The target is a sporulation protein from Candidatus Egerieicola, possibly just one domain of it.

Target sequence: MTEPKTMMPHQLILEEKSRLSLTGVTGILSFDEACAVVETTLGQLTVEGQHLHIQKSDVETGDLVMDGQVNALSYKPLKKGGDGLLTRLLK

Starting nanobody, numbered sequentially along the chain: QVQLQESGGGLVQAGDSLRLSCAASGRTSRLKMMGWFRQAPGKEREFVAASGRETYYADSVKGRFTISRNNAKNTVYLQMNSLKPEDTAVYYCVADRRYLGIVVTKAELWAYWGQGTQVTVSS

All structures and binding changes here are computed predictions, not experimental observations.

The first candidate is R97S+L100I, in the binder's CDR3. R97 forms salt bridges with target E3 and E60 and packs against V59, while L100 only grazes target I28. The pair is predicted to diminish binding sharply, and no reliable pose emerges. Serine's lack of charge and bulk could be responsible, but so could the other swap.

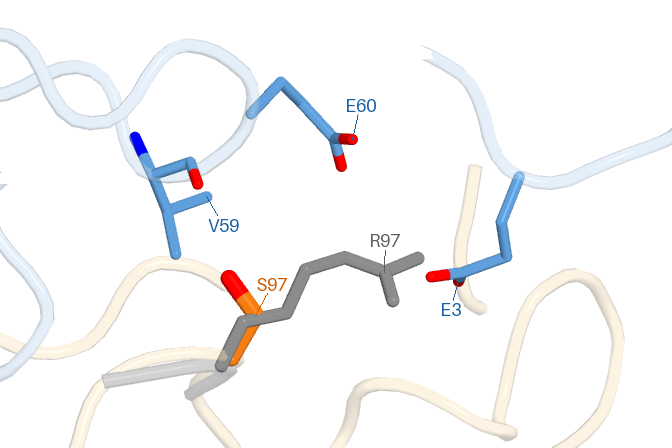
R97S overlaid on the earlier pose near target E3, V59 and E60, with the old side chain gray, the new one orange and target residues blue. Dashes in these pictures mark polar contacts in a single prediction; a bond that most other predictions lack is treated as absent in the text.

Next is R98W+V104L, also in CDR3. R98 rests on target T26 and V59 and hydrogen-bonds to S57, while V104 has no lasting contact. The calculation favors this candidate, which becomes the parent sequence. W98 hydrogen-bonds to the backbone of target V25 and packs against V25 through I28, S57, V59 and G62 through L64. L104 makes no lasting contact either, so the broad indole ring fitting among these strands is the likelier explanation.

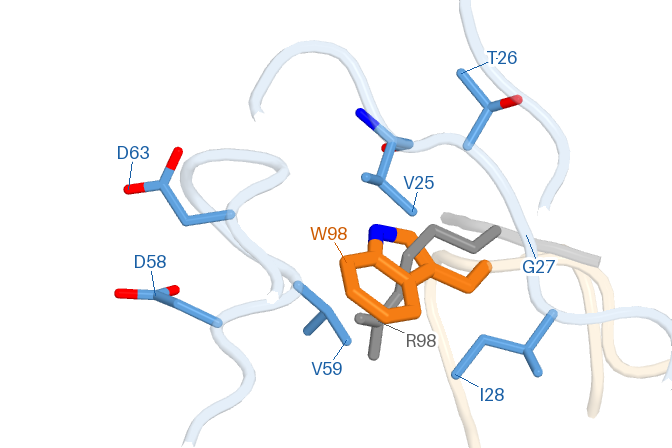
R98W with target V25 through I28, D58, V59 and D63.

D96N+A111N changes two CDR3 residues beside target V59, which D96 brushes and A111 packs against. It is strongly disfavored by the calculation, with no dependable pose. A larger, polar asparagine may fit poorly against valine, though the two effects cannot be separated.

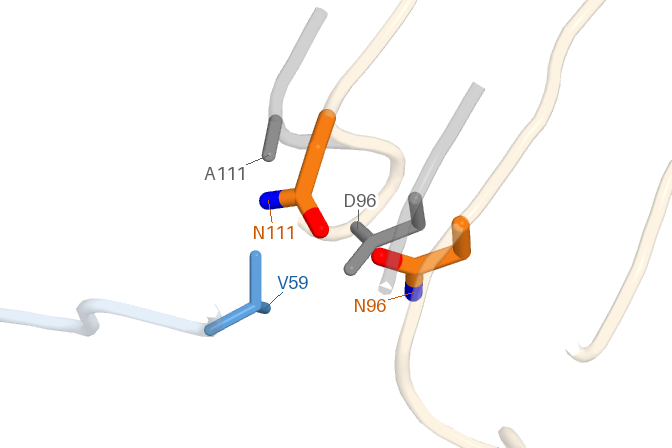
D96N+A111N beside target V59.

D96T+Y99F revisits that light V59 contact and also changes Y99, which makes backbone hydrogen bonds with target T26 and I28 and packs on L29. This is predicted to boost binding, and both swaps are kept. T96 still only brushes V59, and F99 retains the backbone bonds but loses the L29 packing. The contacts do not explain the gain.

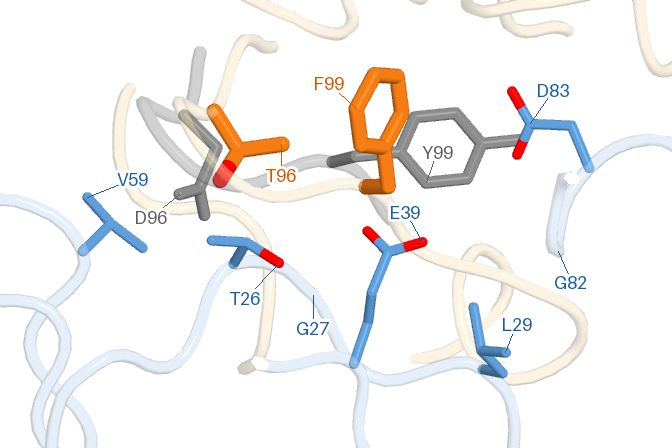
D96T+Y99F with target T26, G27, L29, E39 and V59.

In R53T+L109P, the outgoing CDR2 arginine has a salt bridge to target E39, and the CDR3 leucine lightly touches target I28 and I54. Predicted binding diminishes greatly, and the pose becomes uncertain. Threonine cannot form that bridge and proline restricts the backbone, so either might contribute.

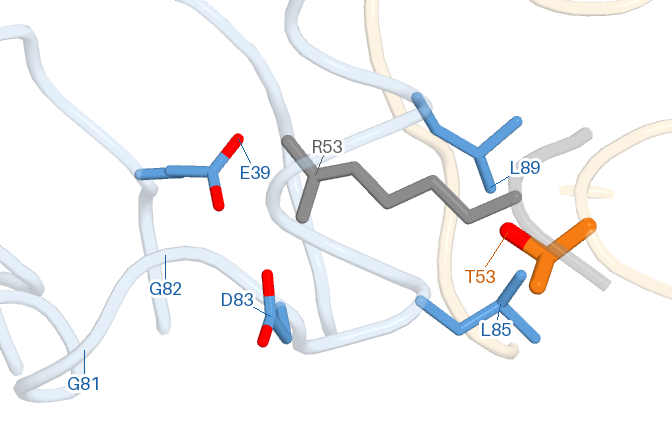
R53T near target E39, G81, G82 and D83.

Y56F+W98Q alters CDR2's Y56, which packs on target L90, and the tryptophan lying among the target strands. The calculation disfavors it. F56 has no steady contact, and Q98 keeps the hydrogen bond to target V25 but packs only on T26 and V59. This suggests that the hydrogen bond cannot stand in for the ring's surface, although the lost L90 contact may also count.

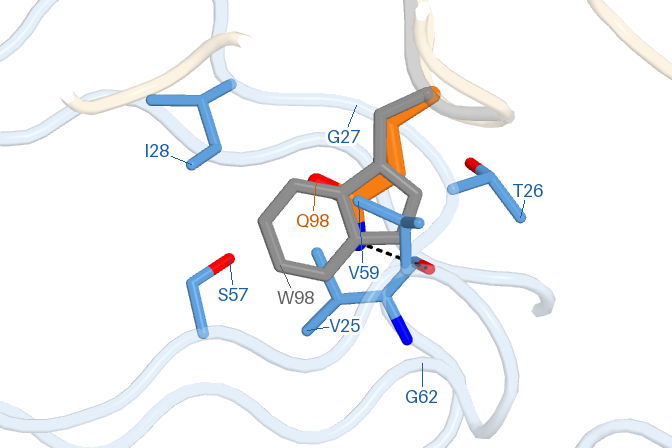
W98Q with target V25 through I28, S57, V59 and G62.

Y112V is a single swap at the end of CDR3, where tyrosine packs on target V59 and hydrogen-bonds to E60. It is predicted to diminish binding severely, leaving no trustworthy pose. Valine probably lacks the reach for this site, and it has no hydroxyl to offer E60.

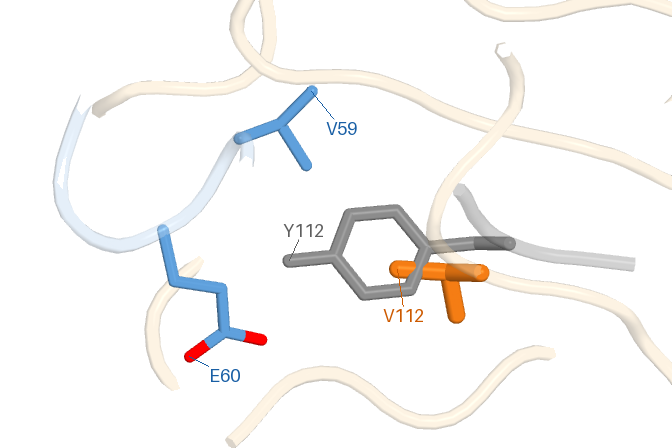
Y112V beside target V59 and E60.

W98L+I102W replaces the broadly packed tryptophan along with CDR3's I102, which makes a backbone hydrogen bond with target L29 and packs on S30. The result is heavily disfavored by the calculation. L98 packs only on target V25, T26, I28 and V59 and loses the hydrogen bond, while W102 keeps its backbone bond but not the S30 packing. Both losses are plausible causes.

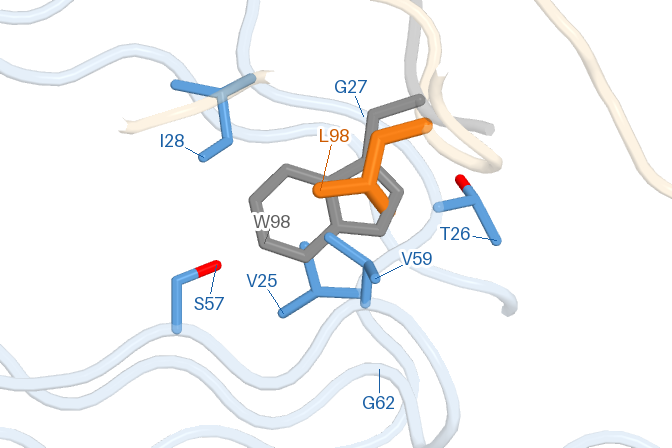
W98L with target V25 through I28, S57, V59 and G62.

L109F enlarges the leucine that just reaches target I28 and I54. The swap is predicted to boost binding and joins the parent sequence. F109 packs against target I28, F31 and I54, so the ring appears to fill a hydrophobic patch that leucine only skimmed.

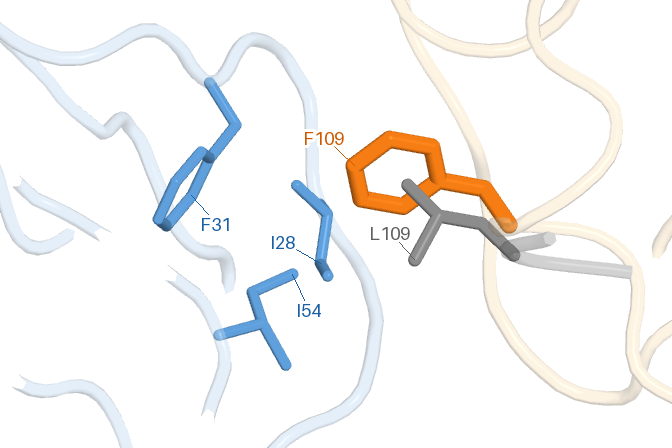
L109F with target I28, F31 and I54.

T28H+R97V changes a CDR1 threonine with no steady contact and the arginine that now packs on target V59 and E60 and forms a salt bridge with E60. The calculation disfavors the pair. H28 finds no steady partner, and V97 touches only V59. Losing contact with E60 is the likelier cause.

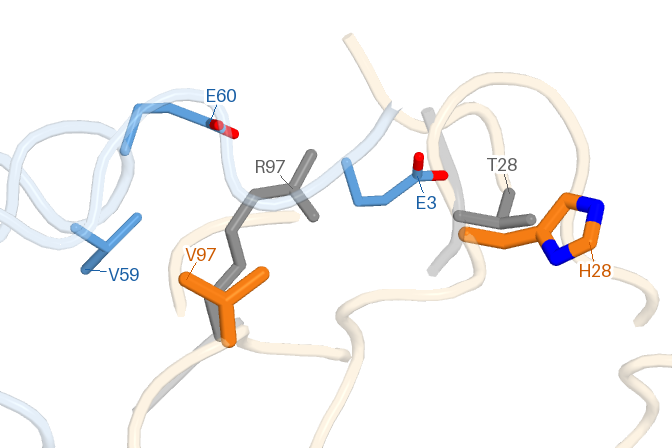
T28H+R97V near target E3, V59 and E60.

L100I+A111G alters the leucine grazing target I28 and the alanine against target V59. It is predicted to diminish binding greatly, and no reliable pose is found. Glycine removes the methyl group that met V59. However, L100I was also in the first poorly scoring pair, so this candidate cannot assign the loss.

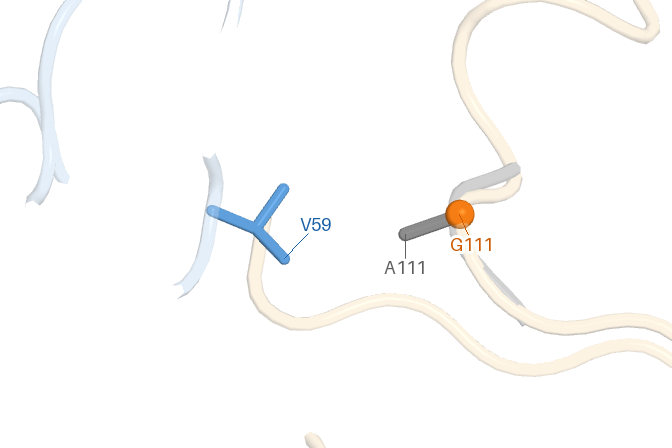
A111G overlaid on the earlier pose beside target V59.

R27W+R97L replaces two arginines: CDR1's R27, now barely in contact with target E3, and R97, with its V59 packing and E60 salt bridge. This candidate is favored by the calculation and becomes the parent sequence. W27 packs on target E3, P4 and E60, and L97 on V59 and E60. Target E60 also gains hydrogen bonds involving binder Q1 and R30, plus packing from Y112. Closer packing around this loop seems to outweigh the lost salt bridge, though neither swap can be credited alone.

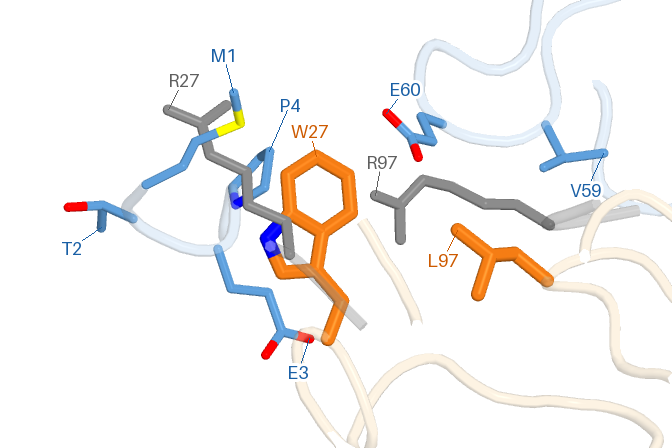
R27W+R97L with target E3, P4, V59 and E60.

I102V+Y112K changes the isoleucine lying along target L29 and S30 and the tyrosine holding V59 and E60. Predicted binding diminishes steeply. V102 keeps the same contacts, whereas K112 trades the ring's packing for a salt bridge to target E60, and binder Q1 loses its bond to E60. Charge appears to be a poor replacement for the tyrosine.

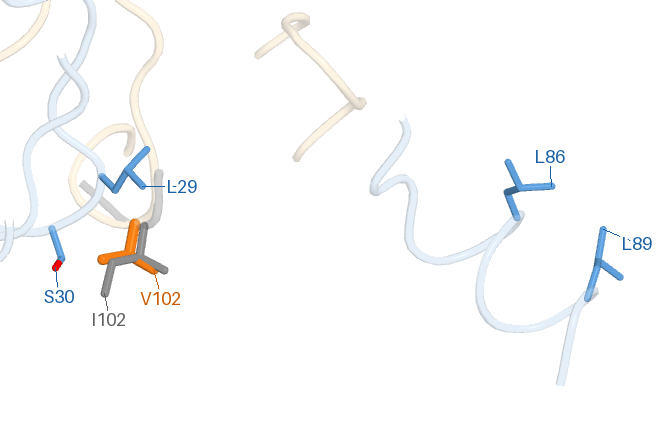
I102V near target L29, S30, L86 and L89.

L97I only moves the branch point of the side chain packed on target V59 and E60. The calculation strongly disfavors it. I97 touches just V59, binder Y112 loses its E60 contacts, and W98 no longer packs on target D63. Branching next to the backbone may disturb the neighbors, and valine, which shares that branching, also missed E60.

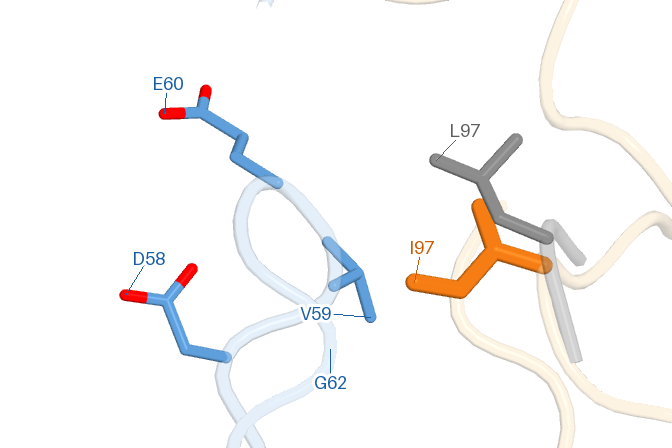
L97I with target D58, V59, E60 and G62.

A111S+Y112H changes the adjacent residues that pack on target V59 and, for Y112, also engage E60. The pair is predicted to diminish binding. S111 still packs on V59, but H112 barely reaches E60, and binder Q1's bond to E60 disappears. The smaller ring is the likelier culprit.

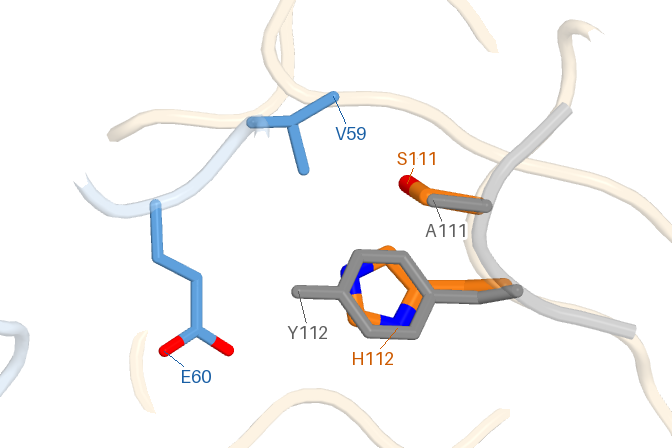
A111S+Y112H beside target V59 and E60.

A111G by itself removes the methyl group resting on target V59. This is strongly disfavored by the calculation. G111 has no steady contact, and binder Y112 also comes off V59, perhaps because glycine loosens the backbone. This swap could therefore account for the L100I+A111G result without any harm from L100I.

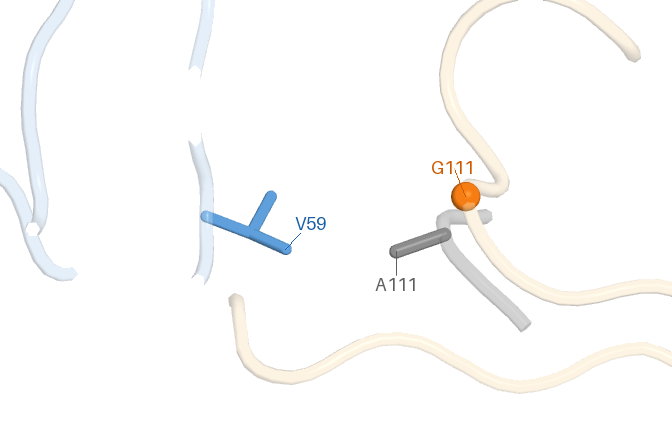
A111G beside target V59.

Y112H alone replaces the ring that packs on target V59 and E60 and hydrogen-bonds to E60. It is predicted to diminish binding sharply. H112 only skims both residues and binder Q1 loses its E60 bond, although F109 picks up target F31, an apparently marginal contact that the current parent lacks. Histidine is probably too short to do tyrosine's job. The contacts do not explain why the loss was milder with A111S.

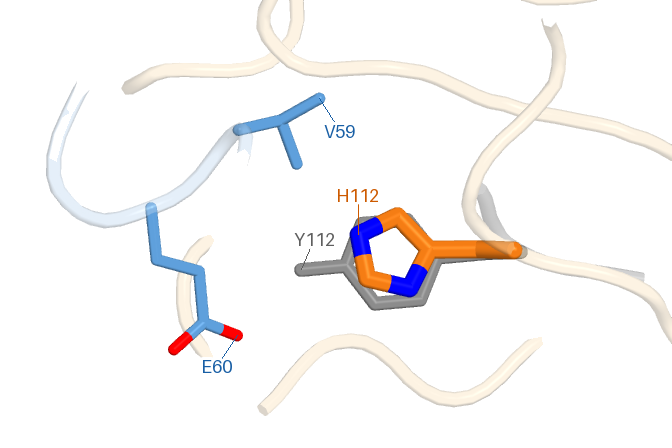
Y112H beside target V59 and E60.

R53Y+Y56I changes CDR2, where R53 now has salt bridges with target E39 and D83, and Y56 no longer has a steady contact. Predicted binding is essentially unchanged, and the parent sequence stays. Y53 hydrogen-bonds to the backbone of target G81 and packs on D83, I56 brushes target T87, and F99 regains target L29. These contacts may offset the lost bridges, so the charge at position 53 does not look essential.

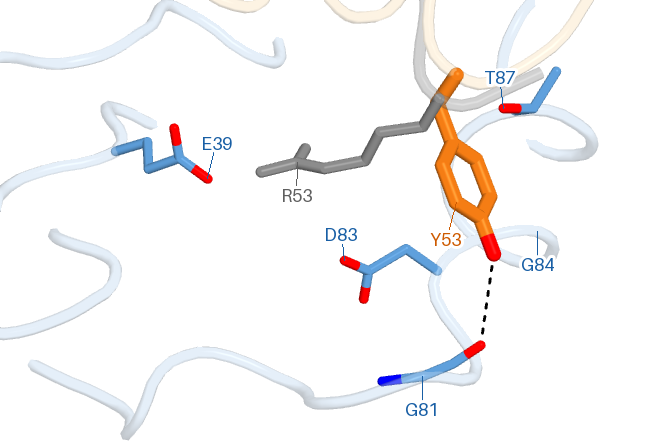
R53Y with target E39, G81, D83, G84 and T87.

The best design carries R27W+D96T+R97L+R98W+Y99F+V104L+L109F. The calculation strongly favors it over the starting nanobody and models its interface with confidence.

Best sequence: QVQLQESGGGLVQAGDSLRLSCAASGWTSRLKMMGWFRQAPGKEREFVAASGRETYYADSVKGRFTISRNNAKNTVYLQMNSLKPEDTAVYYCVATLWFLGIVLTKAEFWAYWGQGTQVTVSS

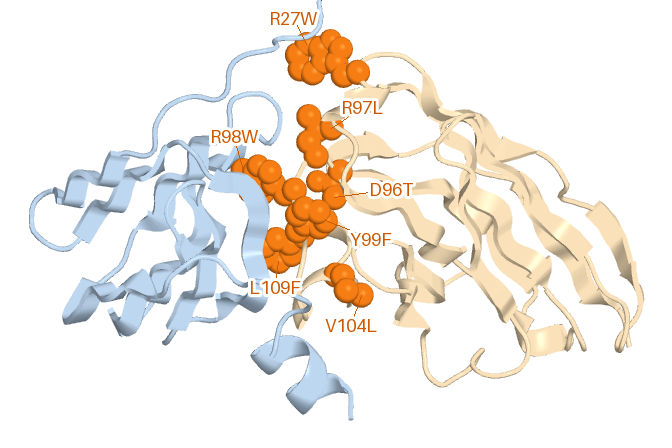
The whole final complex, with the target pale blue, the binder pale orange and side chains that differ from the start as orange spheres.

For this target, the predictions favor a CDR3 that pairs its backbone with target T26, I28 and L29 through binder positions 99, 101 and 102, with well-fitted hydrophobic side chains around it. They favor tryptophan at binder 98 among the target strands, phenylalanine at 109 against target I28 and I54, and the existing V103 against I28, S30 and F31.

Around target V59 and E60, the preferred set is leucine at binder 97, a small side chain such as alanine at 111 and tyrosine at 112, with W27 covering target E3 and P4. CDR2 positions 53 and 56 appear to allow some variation. The predictions argue against smaller residues at 98, isoleucine or valine at 97, glycine at 111 and any tested replacement of Y112. Even beside acidic E60, they tend to favor close packing over a salt bridge.